# Mutating a minibinder against ribosomal protein uS10

The target was uS10, a protein of the small ribosomal subunit, from Halobacteriales. Its binding site comprised a helix, the neighbouring beta strands and the C-terminal tail.

Target sequence: MPFVTKLSFESGDREVLDRVVNDIKERAAHKGVQLKGPHPHPATEVSAPQYKRLQPGDGFEPWKFSVYTRDIEIHDHDQFAREVAGDEYPESIHVEANVEQRSGVGT

Starting 85-residue minibinder: GELRRLSVRMNLSLPRKAYLRLFQALLDFFKDIESKEKARRVVEAIREGLADEELKGALDRVRFRVDGKPISTEEFIRIIERLAQ

Here is the predicted structure of the unmutated complex.
């Protein structure tokens, strides 16, 4: 049955993120795996209050940083999907997986 | 019965063996949805994760859907168990 493994990679480190997803794309190409993406999302700006204030004046501004996201889809190739999901990524990379059937199942 | 689409979303950034075990069982099952053995292994992976205090919190964050609609973990298990009969 056809299925898709959708992987979402998220990081504040754009260079590391792009290196990771481009490596996956190259590996897919060498193995003949049908892969779509990586699809970038608009960067999200995140504001976080400083945990600790150092001096008056520098504690007024929250820390601001960008979060980048790249989505890929791996079509049907269960072994490759397992390899990618099971890989160890730098600590700055957050990974979420969604496995979807493309055709219905009887219930 | 009507055909229904299943999907499962899980967070792999804190991967434990149970996350990968569930992920792998799902791929095996989605590849061969007629297999009663693979359906049974999906249920087993979920129940083992829920019984393990270290993994339970991670399993609570897994999101199950049928035809795009969120369903509870228990309802997903019942659907898979019916397929495994």
């Amino acid at each position: 049955m056809p299925f898709v493994t959708k992987l979402s990679f998220e990081s504040g480190d754009r260079e590391v993120l792009d290196r990771v997803v481009n490596d996956i794309k190259e590996r897919a190409a060498h193995k003949g795996v049908q892969l779509k993406g990586p699809h970038p999302h608009p960067a999200t700006e995140v504001s976080a209050p400083q945990y600790k204030r150092l001096q008056p004046g520098d504690g007024f501004e929250p820390w601001k940083f960008s979060v980048y996201t790249r989505d890929i889809e791996i079509h049907d190739h269960d072994q490759f999907a397992r390899e990618v999901a099971g890989d160890e990524y730098p600590e700055s990379i957050h990974v979420e997986a969604n496995v979807e059937q493309r055709s219905g199942v009887g219930t | 019965g009507e055909l229904r689409r299943l999907s499962v979303r899980m967070n792999l950034s804190l991967p434990r063996k149970a996350y990968l075990r569930l992920f792998q069982a799902l791929l095996d099952f989605f590849k061969d949805i007629e297999s009663k053995e693979k359906a049974r292994r999906v249920v087993e992976a979920i129940r083992e994760g829920l019984a393990d205090e270290e993994l339970k919190g991670a399993l609570d964050r897994v999101r199950f859907r049928v035809d795009g609609k969120p369903i509870s973990t228990e309802e997903f298990i019942r659907i898979i168990e019916r397929l495994a009969q």

Each step made one mutation in the parent sequence, meaning the best design up to that point. All structures, gains, losses and ties described here were computed, not measured.

## 1. Leucine 27 to lysine

Leu27, in the binder's first helix, lay against target Phe3, Asp78, Ala81, Arg82 and Val99. Against the parent sequence, lysine was predicted to make a far poorer binder and was dropped. No reliable binding pose emerged, probably because a charge was costly to bury in this largely nonpolar patch.

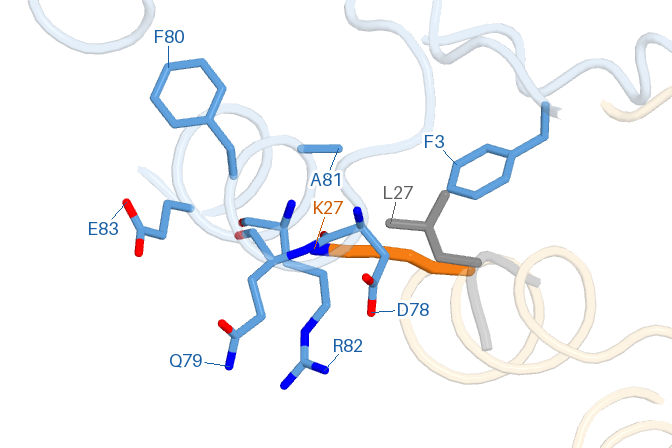
Leucine 27 to lysine, overlaid on the earlier pose, with the old side chain gray, the new one orange and target residues, including Phe3, Ala81 and Arg82, blue. These views use one predicted model apiece and draw its polar contacts as dashes; only those that persist from model to model count as bonds in the text.

## 2. Valine 8 to isoleucine

Val8, in the binder's first strand, shared a backbone hydrogen bond with target Val99. With isoleucine, the complex was predicted to form less readily, so valine stayed. The variant could not be placed with confidence; its extra carbon may have crowded the paired strands.

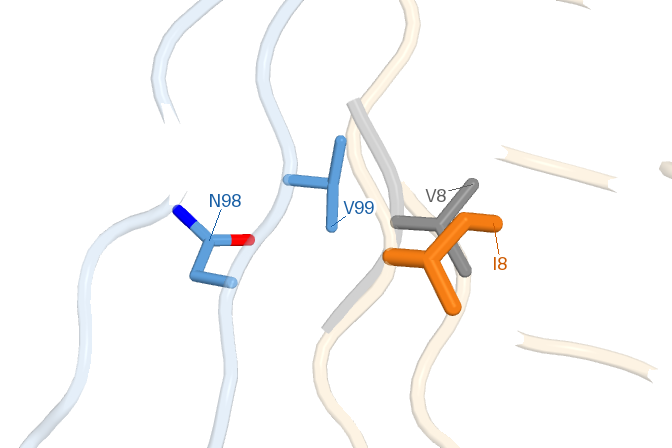
Valine 8 to isoleucine, beside target Asn98 and Val99.

## 3. Glutamate 2 to aspartate

Glu2, near the binder's N-terminus, only grazed target Val105, Gly106 and Thr107. Aspartate left the expected binding potency about equal and was not kept. It made no lasting target contact, suggesting that the original touch mattered little.

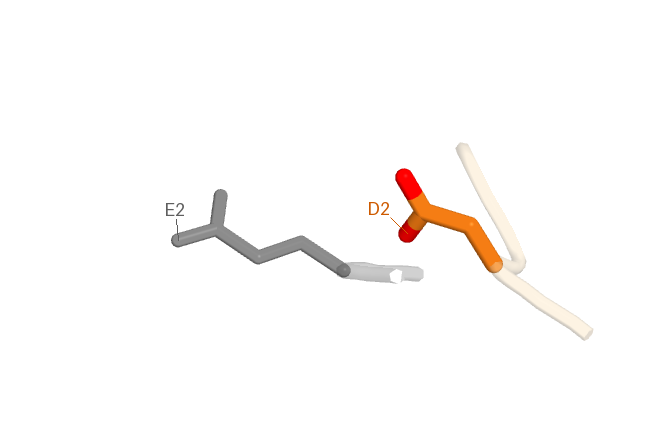
Glutamate 2 to aspartate, with the old binder overlaid on the new pose.

## 4. Leucine 12 to lysine

Binder loop residue Leu12 rested on target Ala85, Val95 and Ala97 and paired with the Val95 backbone. Lysine weakened predicted binding and was discarded. It retained the Val95 contacts and hydrogen-bonded to the backbone of target Asp87, but left Ala85 and Ala97. New polar contacts, including a salt bridge from binder Arg16 to target Glu88, apparently could not replace that nonpolar packing.

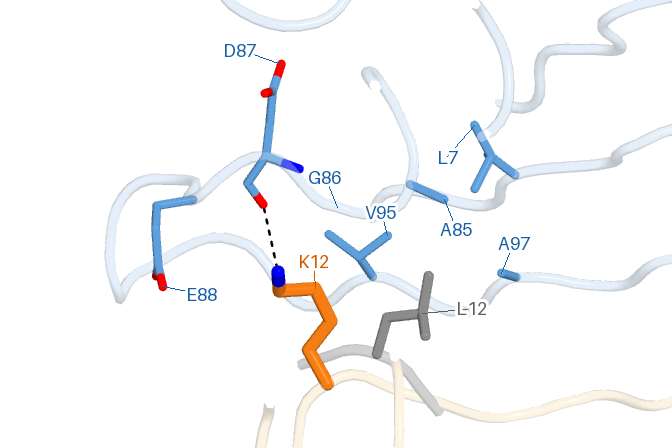
Leucine 12 to lysine, near target Ala85, Asp87, Val95 and Ala97.

## 5. Glutamine 24 to asparagine

Gln24, in the binder's first helix, leaned on target Arg82. Asparagine was predicted to make a better binder and entered the parent sequence. The packing gave way to a hydrogen bond from the Asn24 backbone to Arg82, perhaps because the shorter side chain let the arginine approach.

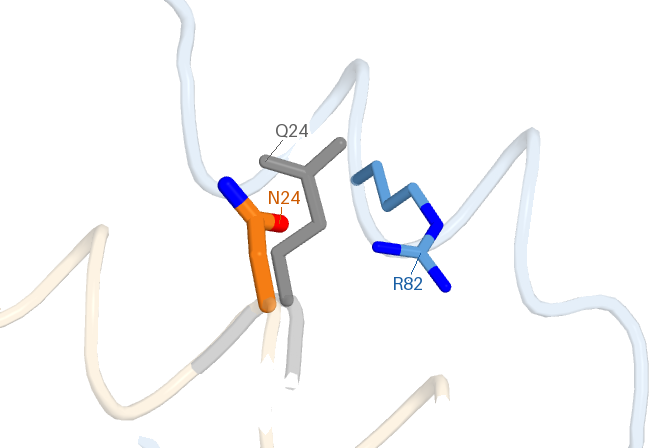
Glutamine 24 to asparagine, beside target Arg82.

## 6. Valine 8 to alanine

Binder Val8 still paired with target Val99. With alanine, the complex was expected to form less readily, and the mutation was dropped. The backbone bond survived, while packing on target Gln101 passed from binder Ile33 to binder Leu6. Alanine's smaller size and lower strand preference may have loosened the strand.

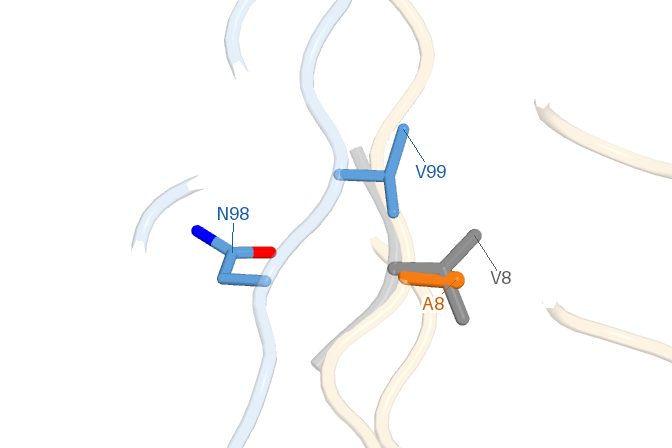
Valine 8 to alanine, beside target Asn98 and Val99.

## 7. Valine 8 to isoleucine

Binder Val8, opposite target Val99, was again enlarged, now with Asn24 present. The modelled binder was far less potent at binding than the parent sequence, so valine remained. Ile8 kept the pairing and added a hydrogen bond from its backbone to target Asn98, so the contacts did not explain the loss.

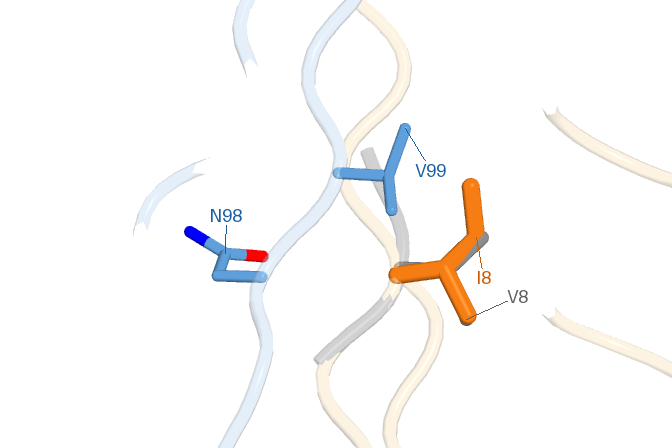
Valine 8 to isoleucine, with target Asn98 and Val99.

## 8. Alanine 45 to isoleucine

Ala45, in the binder's second helix, had no persistent target contact. Isoleucine improved predicted binding and was carried forward. It also stayed off the target, so it may have acted through the binder's own packing. Binder Tyr19 gained contact with target Ala97, while binder Leu12 traded its packing on target Ala85 and Ala97 and its Val95 backbone bond for contact with target His94.

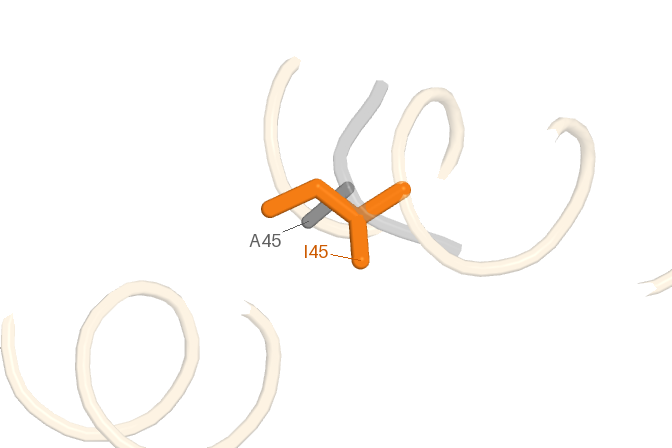
Alanine 45 to isoleucine, with no target residue close enough to show.

## 9. Asparagine 11 to proline

Asn11, at the end of the binder's first strand, lay against target Glu96. Proline was predicted to yield a better binder and joined the parent sequence. It only brushed target Val95 and Glu96, but binder Leu12 recovered the contacts lost in step 8. Proline's rigid backbone plausibly held its neighbour in position.

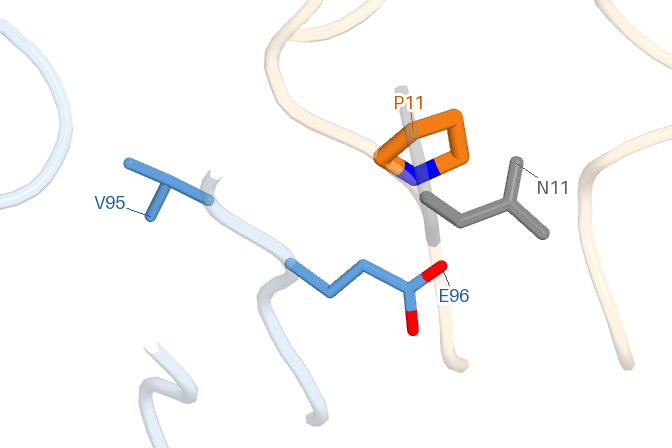
Asparagine 11 to proline, beside target Val95 and Glu96.

## 10. Phenylalanine 30 to glutamate

Phe30, in the binder's first helix, covered target Phe3, Val99, Glu100 and Gln101. With glutamate, the complex was predicted to form far less readily, and the mutation was rejected. The pose became uncertain, probably because a carboxylate could not replace a ring on this hydrophobic surface.

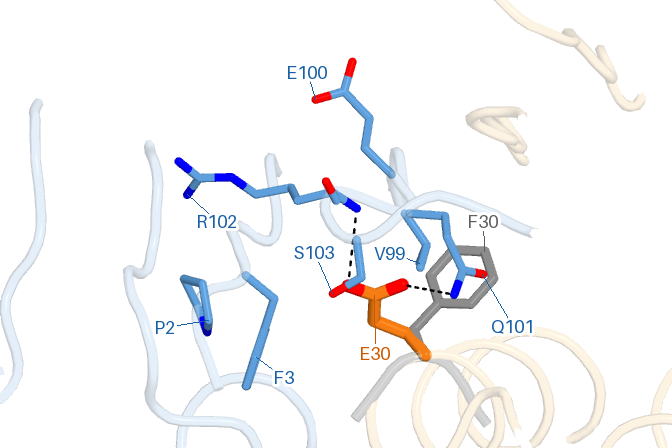
Phenylalanine 30 to glutamate, near target Phe3, Val99, Glu100 and Gln101.

## 11. Isoleucine 33 to valine

Binder loop residue Ile33 touched target Gln101 and Val105. Valine gave roughly equal predicted potency and was not adopted. It reached both residues, so the missing carbon seemed dispensable.

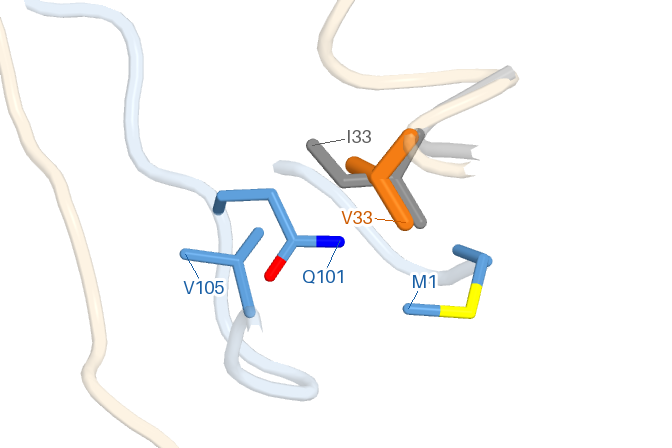
Isoleucine 33 to valine, near target Met1, Gln101 and Val105.

## 12. Methionine 10 to arginine

Met10, in the binder's first strand, shared a backbone hydrogen bond with target Ala97. Arginine greatly weakened computed binding and was discarded. No trustworthy pose remained; a bulky charged group may have been incompatible with the strand pairing.

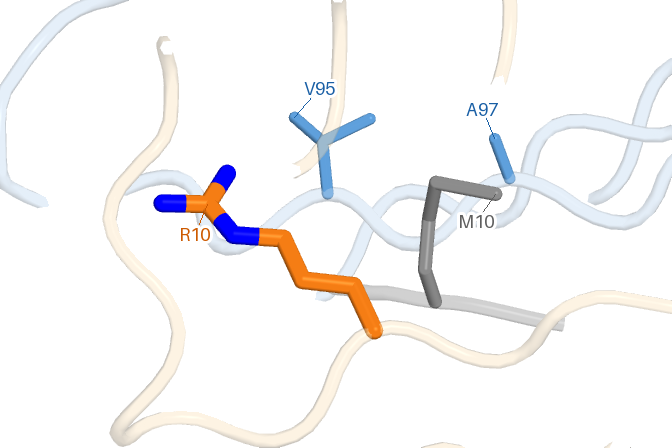
Methionine 10 to arginine, overlaid on the earlier pose beside target Val95 and Ala97.

## 13. Leucine 83 to phenylalanine

Leu83, in the binder's fourth helix, met target Val105. Against the parent sequence, phenylalanine was predicted to make an essentially equal binder, so leucine stayed. The ring made the same contact, suggesting that either hydrophobic side chain sufficed.

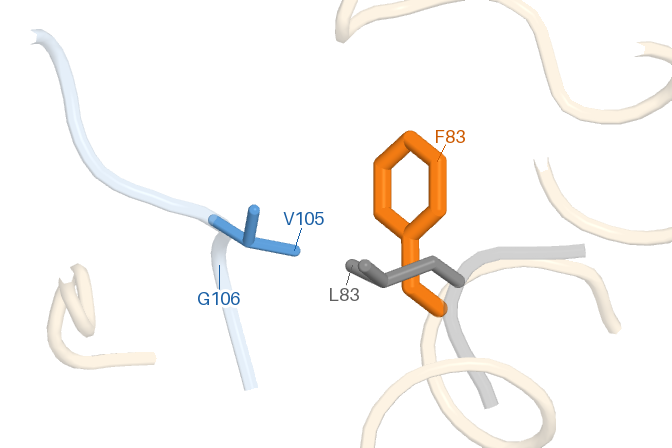
Leucine 83 to phenylalanine, near target Val105 and Gly106.

## 14. Leucine 12 to phenylalanine

Binder Leu12 sat on target Ala85, Val95 and Ala97. With phenylalanine, the complex was expected to form about as readily, and the parent sequence stood. The ring kept target Ala85 and Val95, left Ala97 and reached Leu7, Tyr89 and Glu96. This patch apparently had room for more nonpolar bulk without rewarding it.

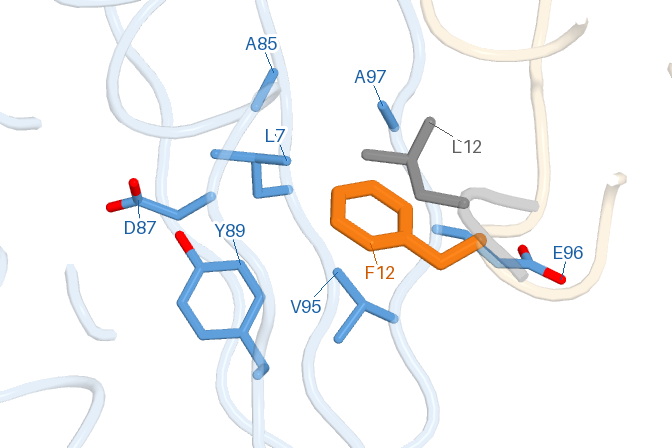
Leucine 12 to phenylalanine, among target Leu7, Ala85, Tyr89 and Val95.

## 15. Phenylalanine 30 to tyrosine

Binder Phe30 lay across target Phe3, Val99, Glu100 and Gln101. Tyrosine rendered the modelled binder about equally potent and was not kept. It preserved those contacts, suggesting that the ring did the work and the hydroxyl was merely tolerated.

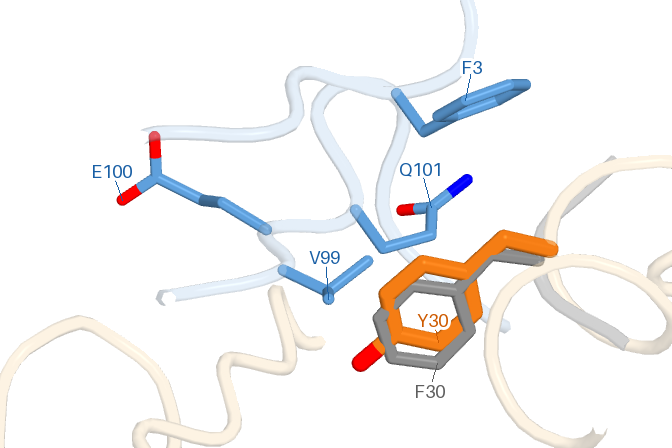
Phenylalanine 30 to tyrosine, against target Phe3, Val99, Glu100 and Gln101.

## 16. Arginine 9 to glutamine

Arg9, in the binder's first strand, formed a salt bridge with target Glu96 and touched target Asn98. Glutamine had little effect on predicted binding, so arginine stayed. Gln9 hydrogen-bonded to Glu96 and still met Asn98, implying that the charge was optional.

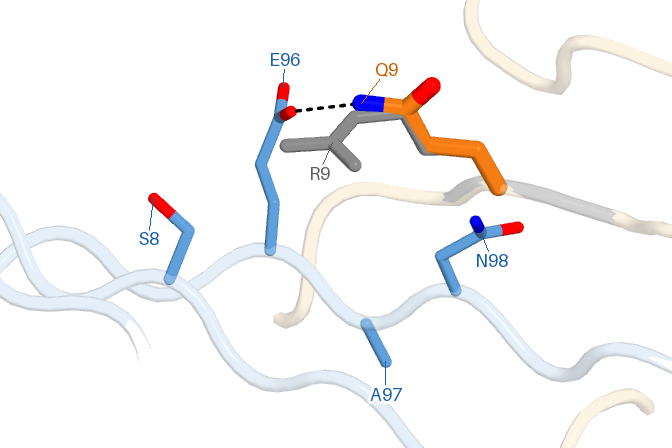
Arginine 9 to glutamine, near target Glu96 and Asn98.

## 17. Leucine 3 to phenylalanine

Leu3, in the binder's opening loop, rested on target Gly104 and Val105. Phenylalanine was predicted to give a comparable binder and was not adopted. It only skimmed Val105, so close packing here seemed unimportant.

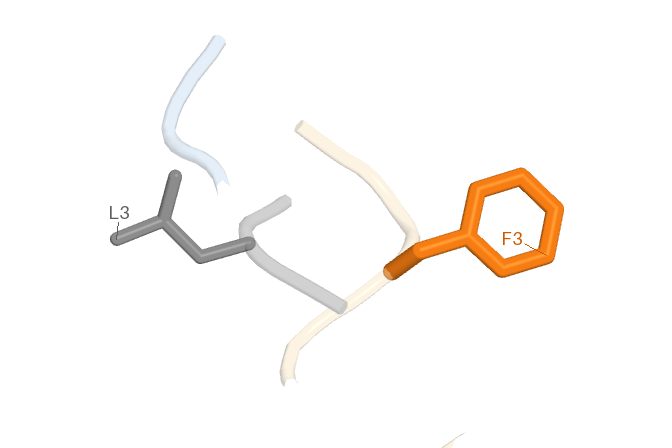
Leucine 3 to phenylalanine, with the old binder overlaid on the new pose.

## 18. Leucine 6 to serine

Leu6, in the binder's first strand, paired with the backbone of target Gln101 and pressed against target Val105. With serine, the complex was predicted to form far less readily, and leucine was retained. The pairing survived, but Ser6 lost Val105, binder Leu3 lost its packing on the target's tail, and binder Arg4 lost its backbone bond to Val105. Leucine probably anchored that tail.

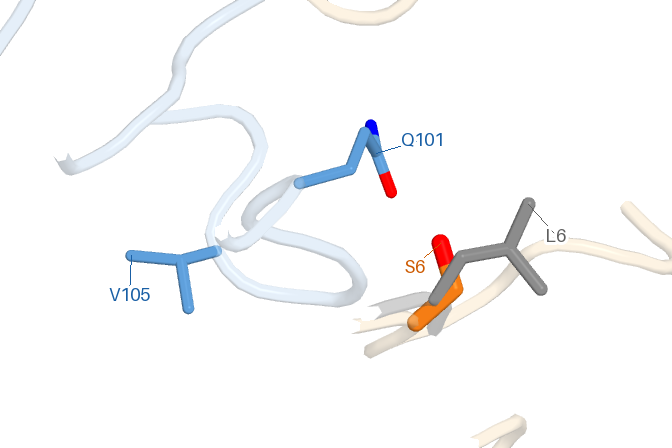
Leucine 6 to serine, near target Gln101 and Val105.

## The final design and what the target wanted

The best design combined glutamine 24 to asparagine, alanine 45 to isoleucine and asparagine 11 to proline. It was predicted to bind far better than the start, with a confidently modelled interface.

Final sequence: GELRRLSVRMPLSLPRKAYLRLFNALLDFFKDIESKEKARRVVEIIREGLADEELKGALDRVRFRVDGKPISTEEFIRIIERLAQ

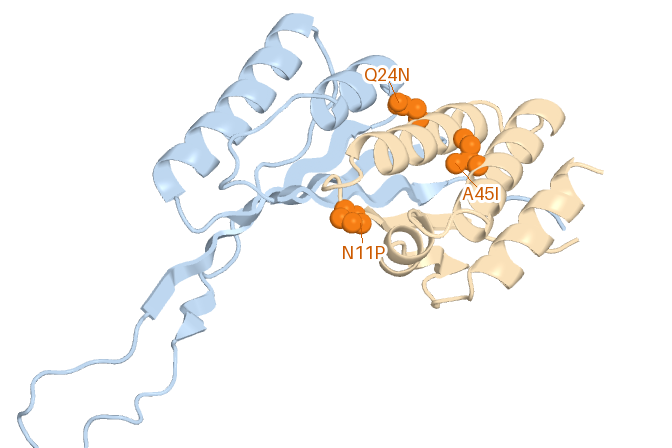
The final complex, with the target pale blue, the binder pale orange and the mutated side chains as orange spheres.

The predictions favored a binder strand paired along target Val95 to Gln101, backed by a helix laying Phe23, Leu27 and Phe30 over target Phe3, Ala81, Ala85 and Val99. On the binder, they favored leucine at 6 and 27, valine at 8, methionine at 10, a large nonpolar residue at 12 and an aromatic ring at 30. Position 9 accepted a neutral hydrogen-bond donor, while binder Asp28 and Lys31 made salt bridges to target Arg82 and Asp78 whose value went untested.

The predicted gains came from a shorter amide at binder position 24, proline at 11 and isoleucine at 45, the last two probably acting indirectly. The predictions argued against introducing charge at 10, 12, 27 or 30, resizing Val8, or placing a small polar residue at 6.